The target is a phage integrase central domain-containing protein from Cupriavidus: MYQKDQDRIFKMVADEYLAEKEGQWTVKSAKHNRQLLHDHLYPAIGHRIMLSLSETDYQAILDRLCDNGMYETARKLRTRIHHVVAFAVEKGYASPSDLPFSPQRPLRA

The starting binder is an antibody Fv, numbered sequentially along each chain: VH: QVQLQQWGAGLLKPSETLSLTCAVYGVSITNSLLYWIRQPPGKGLEWIGEIYNSEYTNYNPSLKSRVTISVDTSKNQFSLKLSSVTAADTAVYYCARFSVTREGGTKVLLAIWGQGTMVTVSS VL: DIQMTQSPSSLSASVGDRVTITCRASQSVNNNLNWYQQKPGKAPKLLIYAASRLGSGVPSRFSGSGSGTDFTLTISSLQPEDFATYYCQQDFTEPLTFGQGTKLEIK

Folding the sequences together gives this model.
Amino acid sequence: MYQKDQDRIFKMVADEYLAEKEGQWTVKSAKHNRQLLHDHLYPAIGHRIMLSLSETDYQAILDRLCDNGMYETARKLRTRIHHVVAFAVEKGYASPSDLPFSPQRPLRA
Amino acid sequence: QVQLQQWGAGLLKPSETLSLTCAVYGVSITNSLLYWIRQPPGKGLEWIGEIYNSEYTNYNPSLKSRVTISVDTSKNQFSLKLSSVTAADTAVYYCARFSVTREGGTKVLLAIWGQGTMVTVSS
Amino acid sequence: DIQMTQSPSSLSASVGDRVTITCRASQSVNNNLNWYQQKPGKAPKLLIYAASRLGSGVPSRFSGSGSGTDFTLTISSLQPEDFATYYCQQDFTEPLTFGQGTKLEIK
Repeated sequence: MYQKDQDRIFKMVADEYLAEKEGQWTVKSAKHNRQLLHDHLYPAIGHRIMLSLSETDYQAILDRLCDNGMYETARKLRTRIHHVVAFAVEKGYASPSDLPFSPQRPLRA
Repeated sequence: QVQLQQWGAGLLKPSETLSLTCAVYGVSITNSLLYWIRQPPGKGLEWIGEIYNSEYTNYNPSLKSRVTISVDTSKNQFSLKLSSVTAADTAVYYCARFSVTREGGTKVLLAIWGQGTMVTVSS
Repeated sequence: DIQMTQSPSSLSASVGDRVTITCRASQSVNNNLNWYQQKPGKAPKLLIYAASRLGSGVPSRFSGSGSGTDFTLTISSLQPEDFATYYCQQDFTEPLTFGQGTKLEIK
């Protein structure tokens, strides 16, 4: 069941995800995960309405990291994207078909 | 039906502060992605900035030191202030709301714009 | 900032013509490319988003294509109401930037 409010921006959802999950991580991991989103997602998509994003939007960010040789950052970011998307579905902000993202898609070599 | 109506002073002197207001009808301004965009006469469009939920603002770096965008949820309105204006700030100013709607179950991006306000800064 | 360059700056065409307008980004914007139509004295209207997806209520004679740096708006059979100025705009990264516009006039 989806909420009427379909205009949540990505940064708002991701910040909510971080706030809800931080208590489950070590202090170091919480800082790292927050920094990962702030450095690599928010500049490109933080301002966008989350339901307007496609898998292509997420993949473009991962591809840029890989093209710059940042493969481990890209892998960690892929995991965070998957969890933010799953969090949005769990909260009822979207259906799985509204927010397609496959964490099994190989990163660009 | 969603509509945006905007107003504010249309004639300013250099150094004054431009102040425009945009009212949103037919939907709550809460969780709305809201933009200000301007267009100098005979020229193209320039993004001024955006606000979401009173907290998430981004401004065009070329204007950032002079611009403030704010929301008044009690009136369902948002506003633009641009300080220290010069003749270069003469333009039509537009407010806009971007949203996702569904047409037959398919997500579609919708943009609703205000009618525009001509602001002239005298020389 | 990502610069958006449209071509041509203006063109004249007749009702029924197929019209093509191009937009080039100074760096890749993937598919984050929107097209707007603006008539004199009116606010812009969203035509195309995500390079190729039609906005709400937009007639199917409008189409968009391209990815990366090179994008095209096509009007398959020009109608009298299509004479306007057209702008591309990237929303891949801030600041959001527009092309300089293409004015489509009646021949």

All structures and outcomes below are predicted by modelling, and none has been tested at the bench.

For VH F98G/S99Y, the predicted call is worse binding. Both CDR-H3 residues originally graze target I49, and S99 also brushes target D7. The variant cannot be placed reliably on the target. Trading a ring for glycine beside a newly bulky neighbor may disturb the loop's shape, and the starting design remains the template.

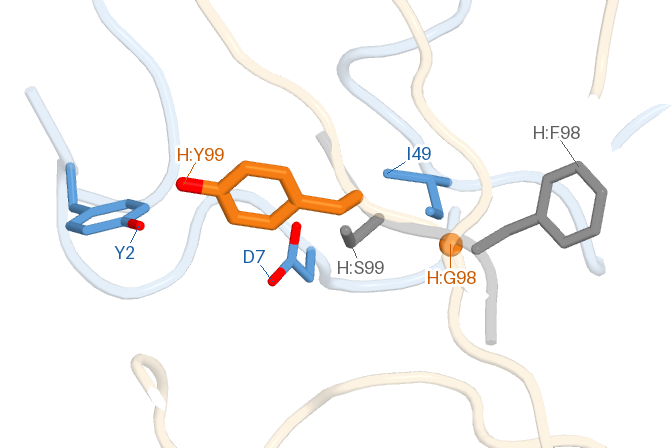
VH F98G/S99Y near target D7 and I49, with old side chains gray, new ones orange and target residues blue. In every panel, a dashed line is a polar contact in that particular model; the text follows the consensus of the predictions, so the two can differ.

Where VL N30Y/F92T is made, predicted affinity climbs. In CDR-L1, N30 hardly reaches target A60, whereas tyrosine lies against target P43, A44 and R64. In CDR-L3, threonine replaces a loosely placed ring and hydrogen bonds to the target P43 backbone. Either could contribute, since an aromatic face suits small nonpolar residues and arginine's long stem, while a hydroxyl suits exposed backbone. This variant becomes the template.

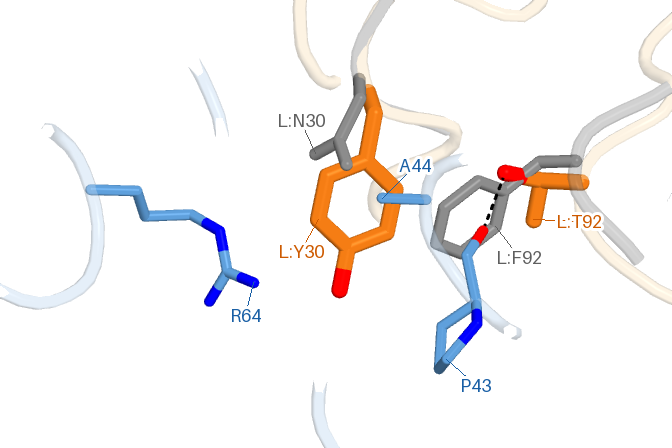
VL N30Y/F92T with target P43, A44 and R64, the old binder overlaid on the new pose.

VL Y30L/D91T against the template gives the template the predicted advantage. Leucine rests on target A60 but gives up tyrosine's contacts with P43, A44 and R64. In CDR-L3, D91's packing on target H47 becomes a backbone hydrogen bond. Reduced packing or the missing charge might matter, but the pair does not separate them.

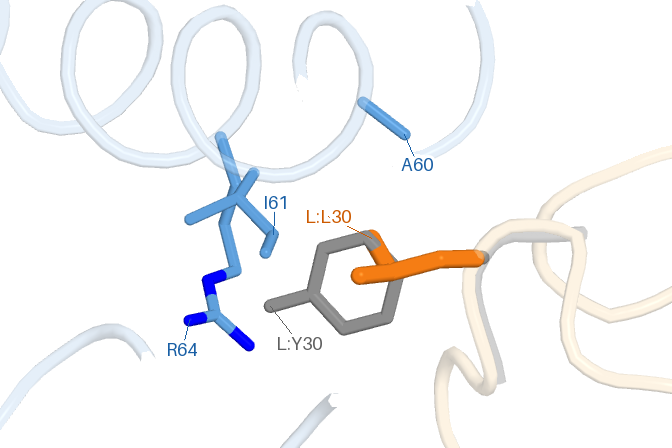
VL Y30L with target A60, I61 and R64, the old binder overlaid on the new pose.

If VH N31L were made, binding would probably be severely compromised. This CDR-H1 asparagine sits against target Q6 and forms a backbone-to-backbone hydrogen bond with target D7. Leucine only skims that polar stretch, and VH E55 loses its salt bridge to target R8. The template keeps N31.

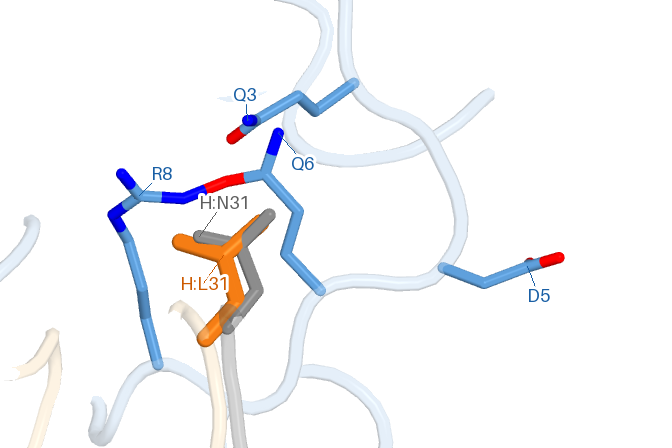
VH N31L beside target Q3, D5, Q6 and R8.

As the modelling sees it, VH N31Y is a non-event for binding, and the template stands. Tyrosine leans on target R8, yet it forfeits the same backbone hydrogen bond and VH E55 salt bridge as leucine. Those losses alone therefore cannot explain leucine's result. Perhaps a ring against arginine offers compensation that leucine does not.

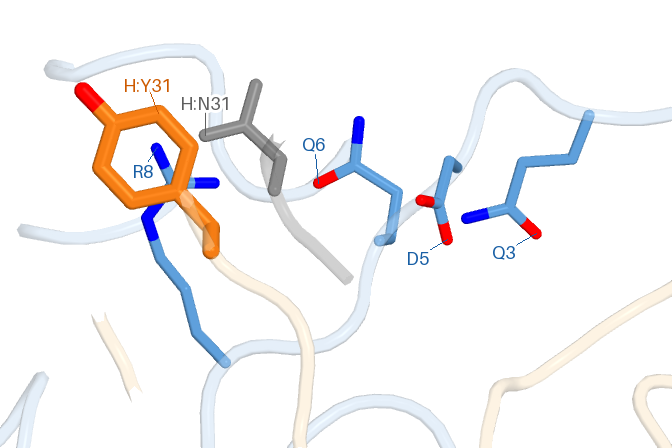
VH N31Y beside target Q3, D5, Q6 and R8.

Next comes VL D91S/T92L, which is predicted to reduce binding. Serine no longer packs on target H47 and only brushes A44. Leucine, lacking a hydroxyl, loses the hydrogen bond to the target P43 backbone and makes little contact in exchange. CDR-L3 seems to benefit from the polar pair it already has, which stays.

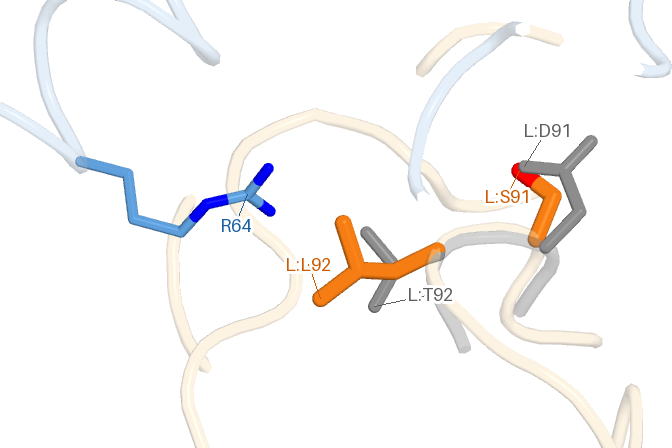
VL D91S/T92L near target R64, the old binder overlaid on the new pose.

For VH L33W/K107Y, the predicted call is much worse binding. In the template, L33 of CDR-H1 nestles against target I9 and I49, while K107 of CDR-H3 hydrogen bonds to the target L51 backbone and pairs with D98. With large aromatics at both sites, no dependable pose emerges. Crowding is a plausible cause, and neither mutation is kept.

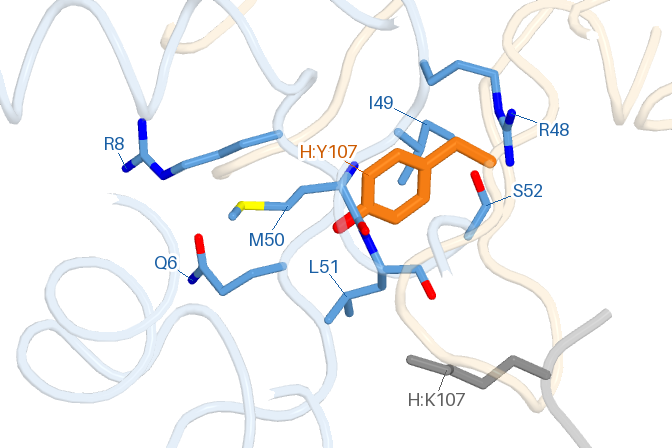
VH K107Y, placed on the earlier design's pose, near target I49, L51 and S52.

Where VH E103R and VL T92F are made together, predicted affinity slips. VH position 103, in CDR-H3, has no lasting target contact with either charge. The restored phenylalanine packs on target A44 and R64 but cannot hydrogen bond to P43, and the binder shifts. This again hints that VL 92 suits threonine over a larger hydrophobe, although E103R could act indirectly. The template is unchanged.

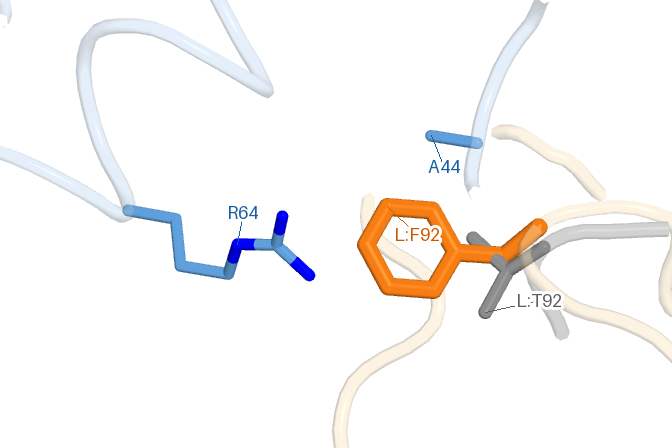
VL T92F with target A44 and R64, the old binder overlaid on the new pose.

VH Y52D/E55W against the template gives the template a large predicted advantage. In CDR-H2, Y52 hydrogen bonds to target Q6 and covers D7, R8 and M12, while E55 pairs with R8 and touches M12. The variant has no convincing pose. It removes both a broad packing surface and a salt bridge, and either loss could be responsible.

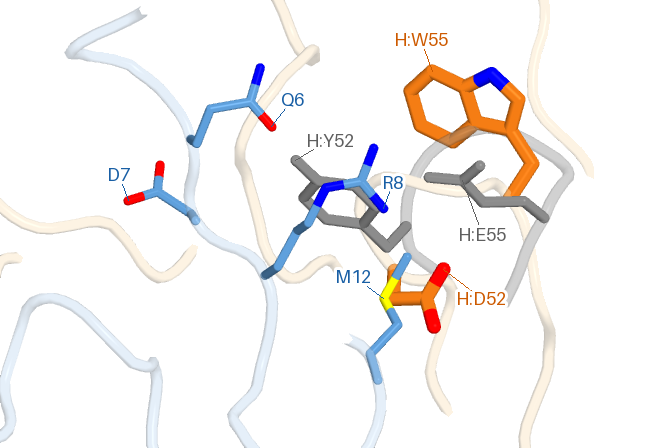
VH Y52D/E55W, placed on the earlier design's pose, with target Q6, D7, R8 and M12.

If VL T93G were made, binding would probably be improved. This CDR-L3 threonine has no stable contact, and glycine merely grazes target P43. Elsewhere, VL Y30 gains target A60 and I61, and VH Y52 moves from target D7 to I9, while VH N31 lets go of Q6 and D7. Glycine's backbone freedom may help the binder settle, an indirect effect at best. This variant is the new template.

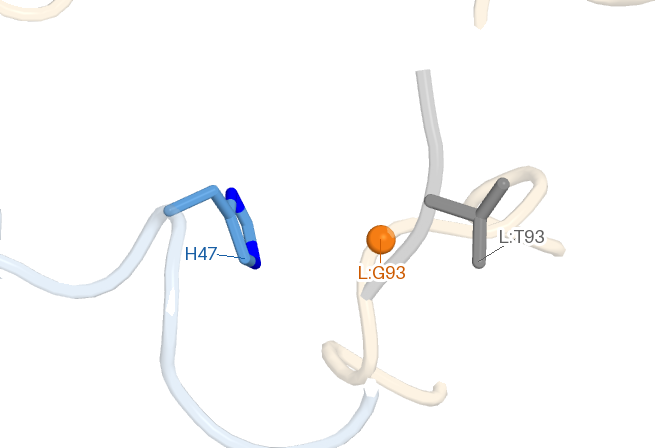
VL T93G near target H47.

As the modelling sees it, VH N31L/Y52E is a loss for binding. Leucine trades a hydrogen bond to target D5 for contacts with K4, Q6 and the D7 backbone. Glutamate still touches target R8 and M12, but hydrogen bonds to the I9 backbone instead of packing on that residue. The pose shifts, and VL Y30 leaves target A60 and I61. The new hydrogen bonds apparently do not repay the lost nonpolar contact, so the template stays.

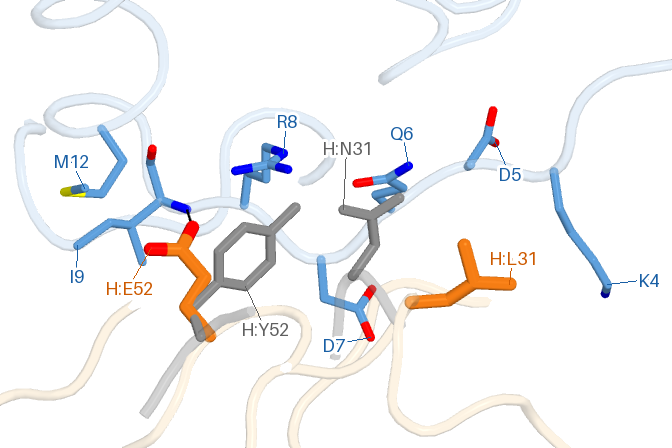
VH N31L/Y52E along target K4 to I9 and M12, the old binder overlaid on the new pose.

Next comes VH K107N with VL E94F, which is predicted to enhance binding. Asparagine keeps lysine's hydrogen bond to the target L51 backbone, packs on L51 and hydrogen bonds to D98, so a short neutral amide seems sufficient here. In CDR-L3, phenylalanine replaces an unengaged glutamate and rests on target H47, a natural partner for a ring. Their shares cannot be separated, and both enter the template.

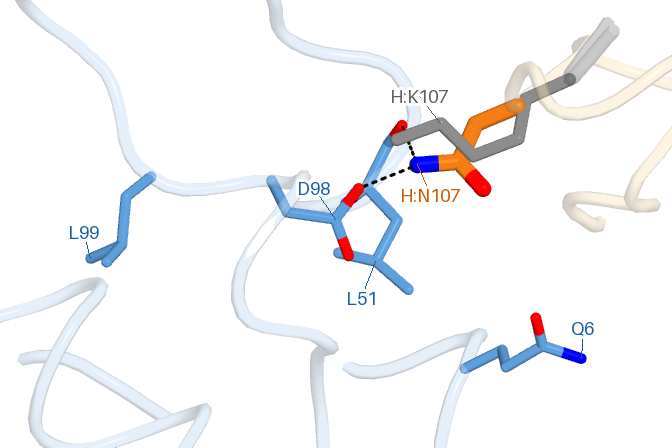
VH K107N with target L51 and D98.

For VH Y52H with VL Y49K, the predicted call is much worse binding. Histidine retains packing on target R8, I9 and M12 and adds a hydrogen bond to the I9 backbone. The framework lysine, however, puts a positive charge near target R48, which tyrosine only brushed, and VH E50 loses target H47. Repulsion is a reasonable suspect, though histidine is not cleared. Both are dropped.

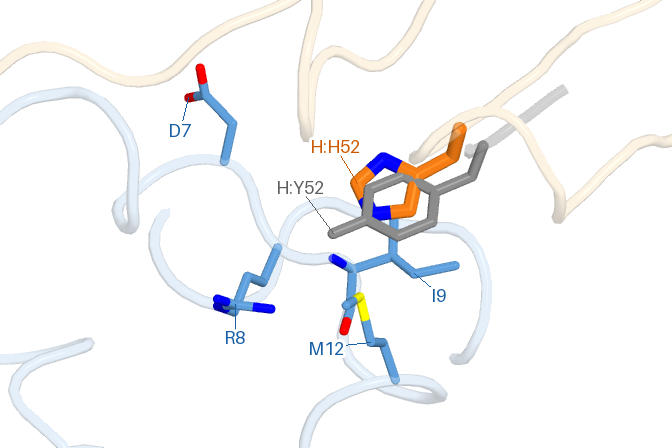
VH Y52H with target D7, R8, I9 and M12.

Where VH F98Y and VL Y30L are made together, predicted affinity is preserved, and the template is retained. VH position 98 just touches target I49 with either ring. Leucine misses target A44 but still covers A60, I61 and R64. In this setting, a sizeable aliphatic side chain appears able to do most of tyrosine's work.

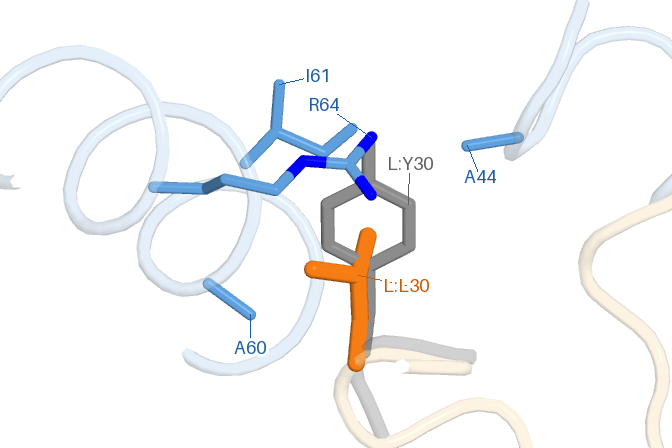
VL Y30L with target A44, A60, I61 and R64.

VH Y52V with VL Y30A, set against the template, leaves the template far ahead in predicted binding. Valine packs only on target I9, abandoning R8 and M12. Alanine loses target A44, A60 and I61 and scarcely reaches R64. Both replacements are nonpolar, which suggests that hydrophobicity without reach is not enough at one or both sites.

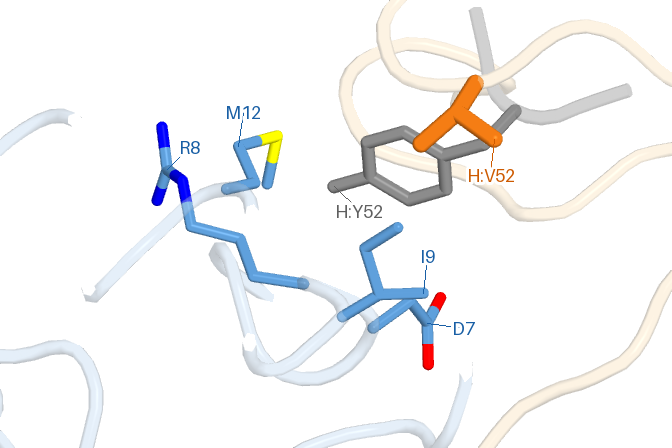
VH Y52V with target D7, R8, I9 and M12.

If VH Y56D and VL A50S were made, binding would probably be essentially untouched. Aspartate in CDR-H2 gives up all of tyrosine's packing on target I9, K11, M12 and H47. Meanwhile, serine in CDR-L2 turns alanine's faint contacts into hydrogen bonds with target R48 and D57. A loss and a gain may cancel, or Y56 may matter less than it looks. The template carries on unchanged.

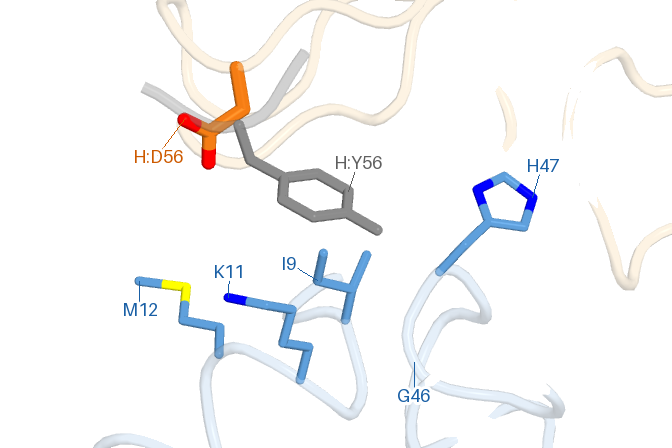
VH Y56D with target I9, K11, M12 and H47.

As the modelling sees it, VH Y52D with VL Y30Q is a heavy loss for binding. One tyrosine covered target R8, I9 and M12, and the other A44, A60, I61 and R64. With polar replacements, the binder finds no reliable placement. These patches probably need substantial nonpolar cover, and the template keeps both rings.

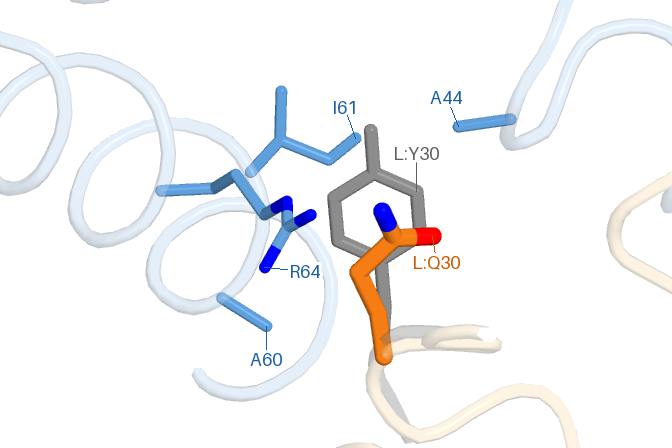
VL Y30Q, placed on the earlier design's pose, with target A44, A60, I61 and R64.

Next comes VH N107Y, which is predicted to reduce binding sharply. Asparagine's hydrogen bonds to target L51 and D98 disappear, and tyrosine finds no lasting partner. The binder shifts, parting VH L33 from target I49 and VH R102 from target D98. Since lysine and asparagine both work here, this site probably needs a slim hydrogen-bond donor. The mutation is discarded.

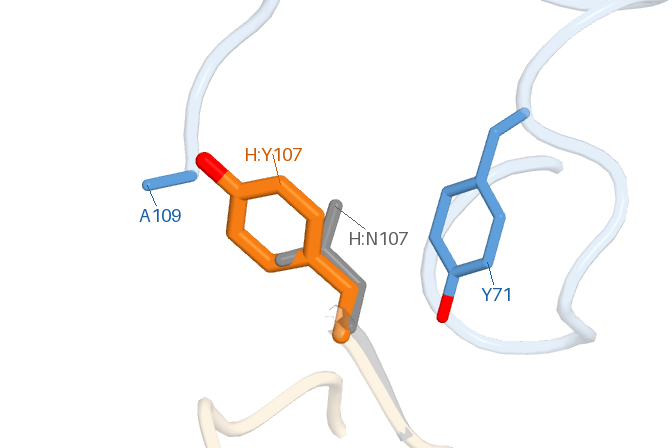
VH N107Y with target Y71 and A109, the old binder overlaid on the new pose.

The best design carries VH K107N and VL N30Y/F92T/T93G/E94F, and is predicted to bind far better than the start, with a confidently modelled interface: VH: QVQLQQWGAGLLKPSETLSLTCAVYGVSITNSLLYWIRQPPGKGLEWIGEIYNSEYTNYNPSLKSRVTISVDTSKNQFSLKLSSVTAADTAVYYCARFSVTREGGTNVLLAIWGQGTMVTVSS VL: DIQMTQSPSSLSASVGDRVTITCRASQSVYNNLNWYQQKPGKAPKLLIYAASRLGSGVPSRFSGSGSGTDFTLTISSLQPEDFATYYCQQDTGFPLTFGQGTKLEIK

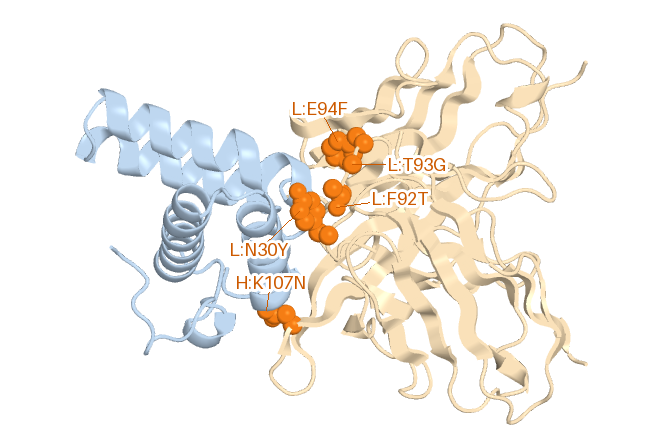
The final complex, with the target pale blue, the binder pale orange and side chains that differ from the start as orange spheres.

The predictions favor broad packing on two target patches. R8, I9 and M12 are best served by tyrosine at VH 52, with VH L33 alongside on I9 and I49. The helical surface around A60, I61 and R64 takes tyrosine, or apparently leucine, at VL 30. Between them, target H47 is surrounded by VH E50 and VL D91, F94 and L96, and the preferred CDR-L3 has threonine at 92 and glycine at 93.

In CDR-H3, the favored design uses arginines at VH 97 and 102 to meet target D7 and D98, nonpolar VH V100 against I49 and L51, and a compact donor at VH 107 for the L51 backbone and D98.

The predictions argue against leucine at VH 31 and tyrosine at VH 107. With less certainty, because the mutations came in pairs, they also disfavor small or acidic residues at VH 52, alanine or glutamine at VL 30, large hydrophobes at VL 92, and a positive charge at VL 49 facing target R48.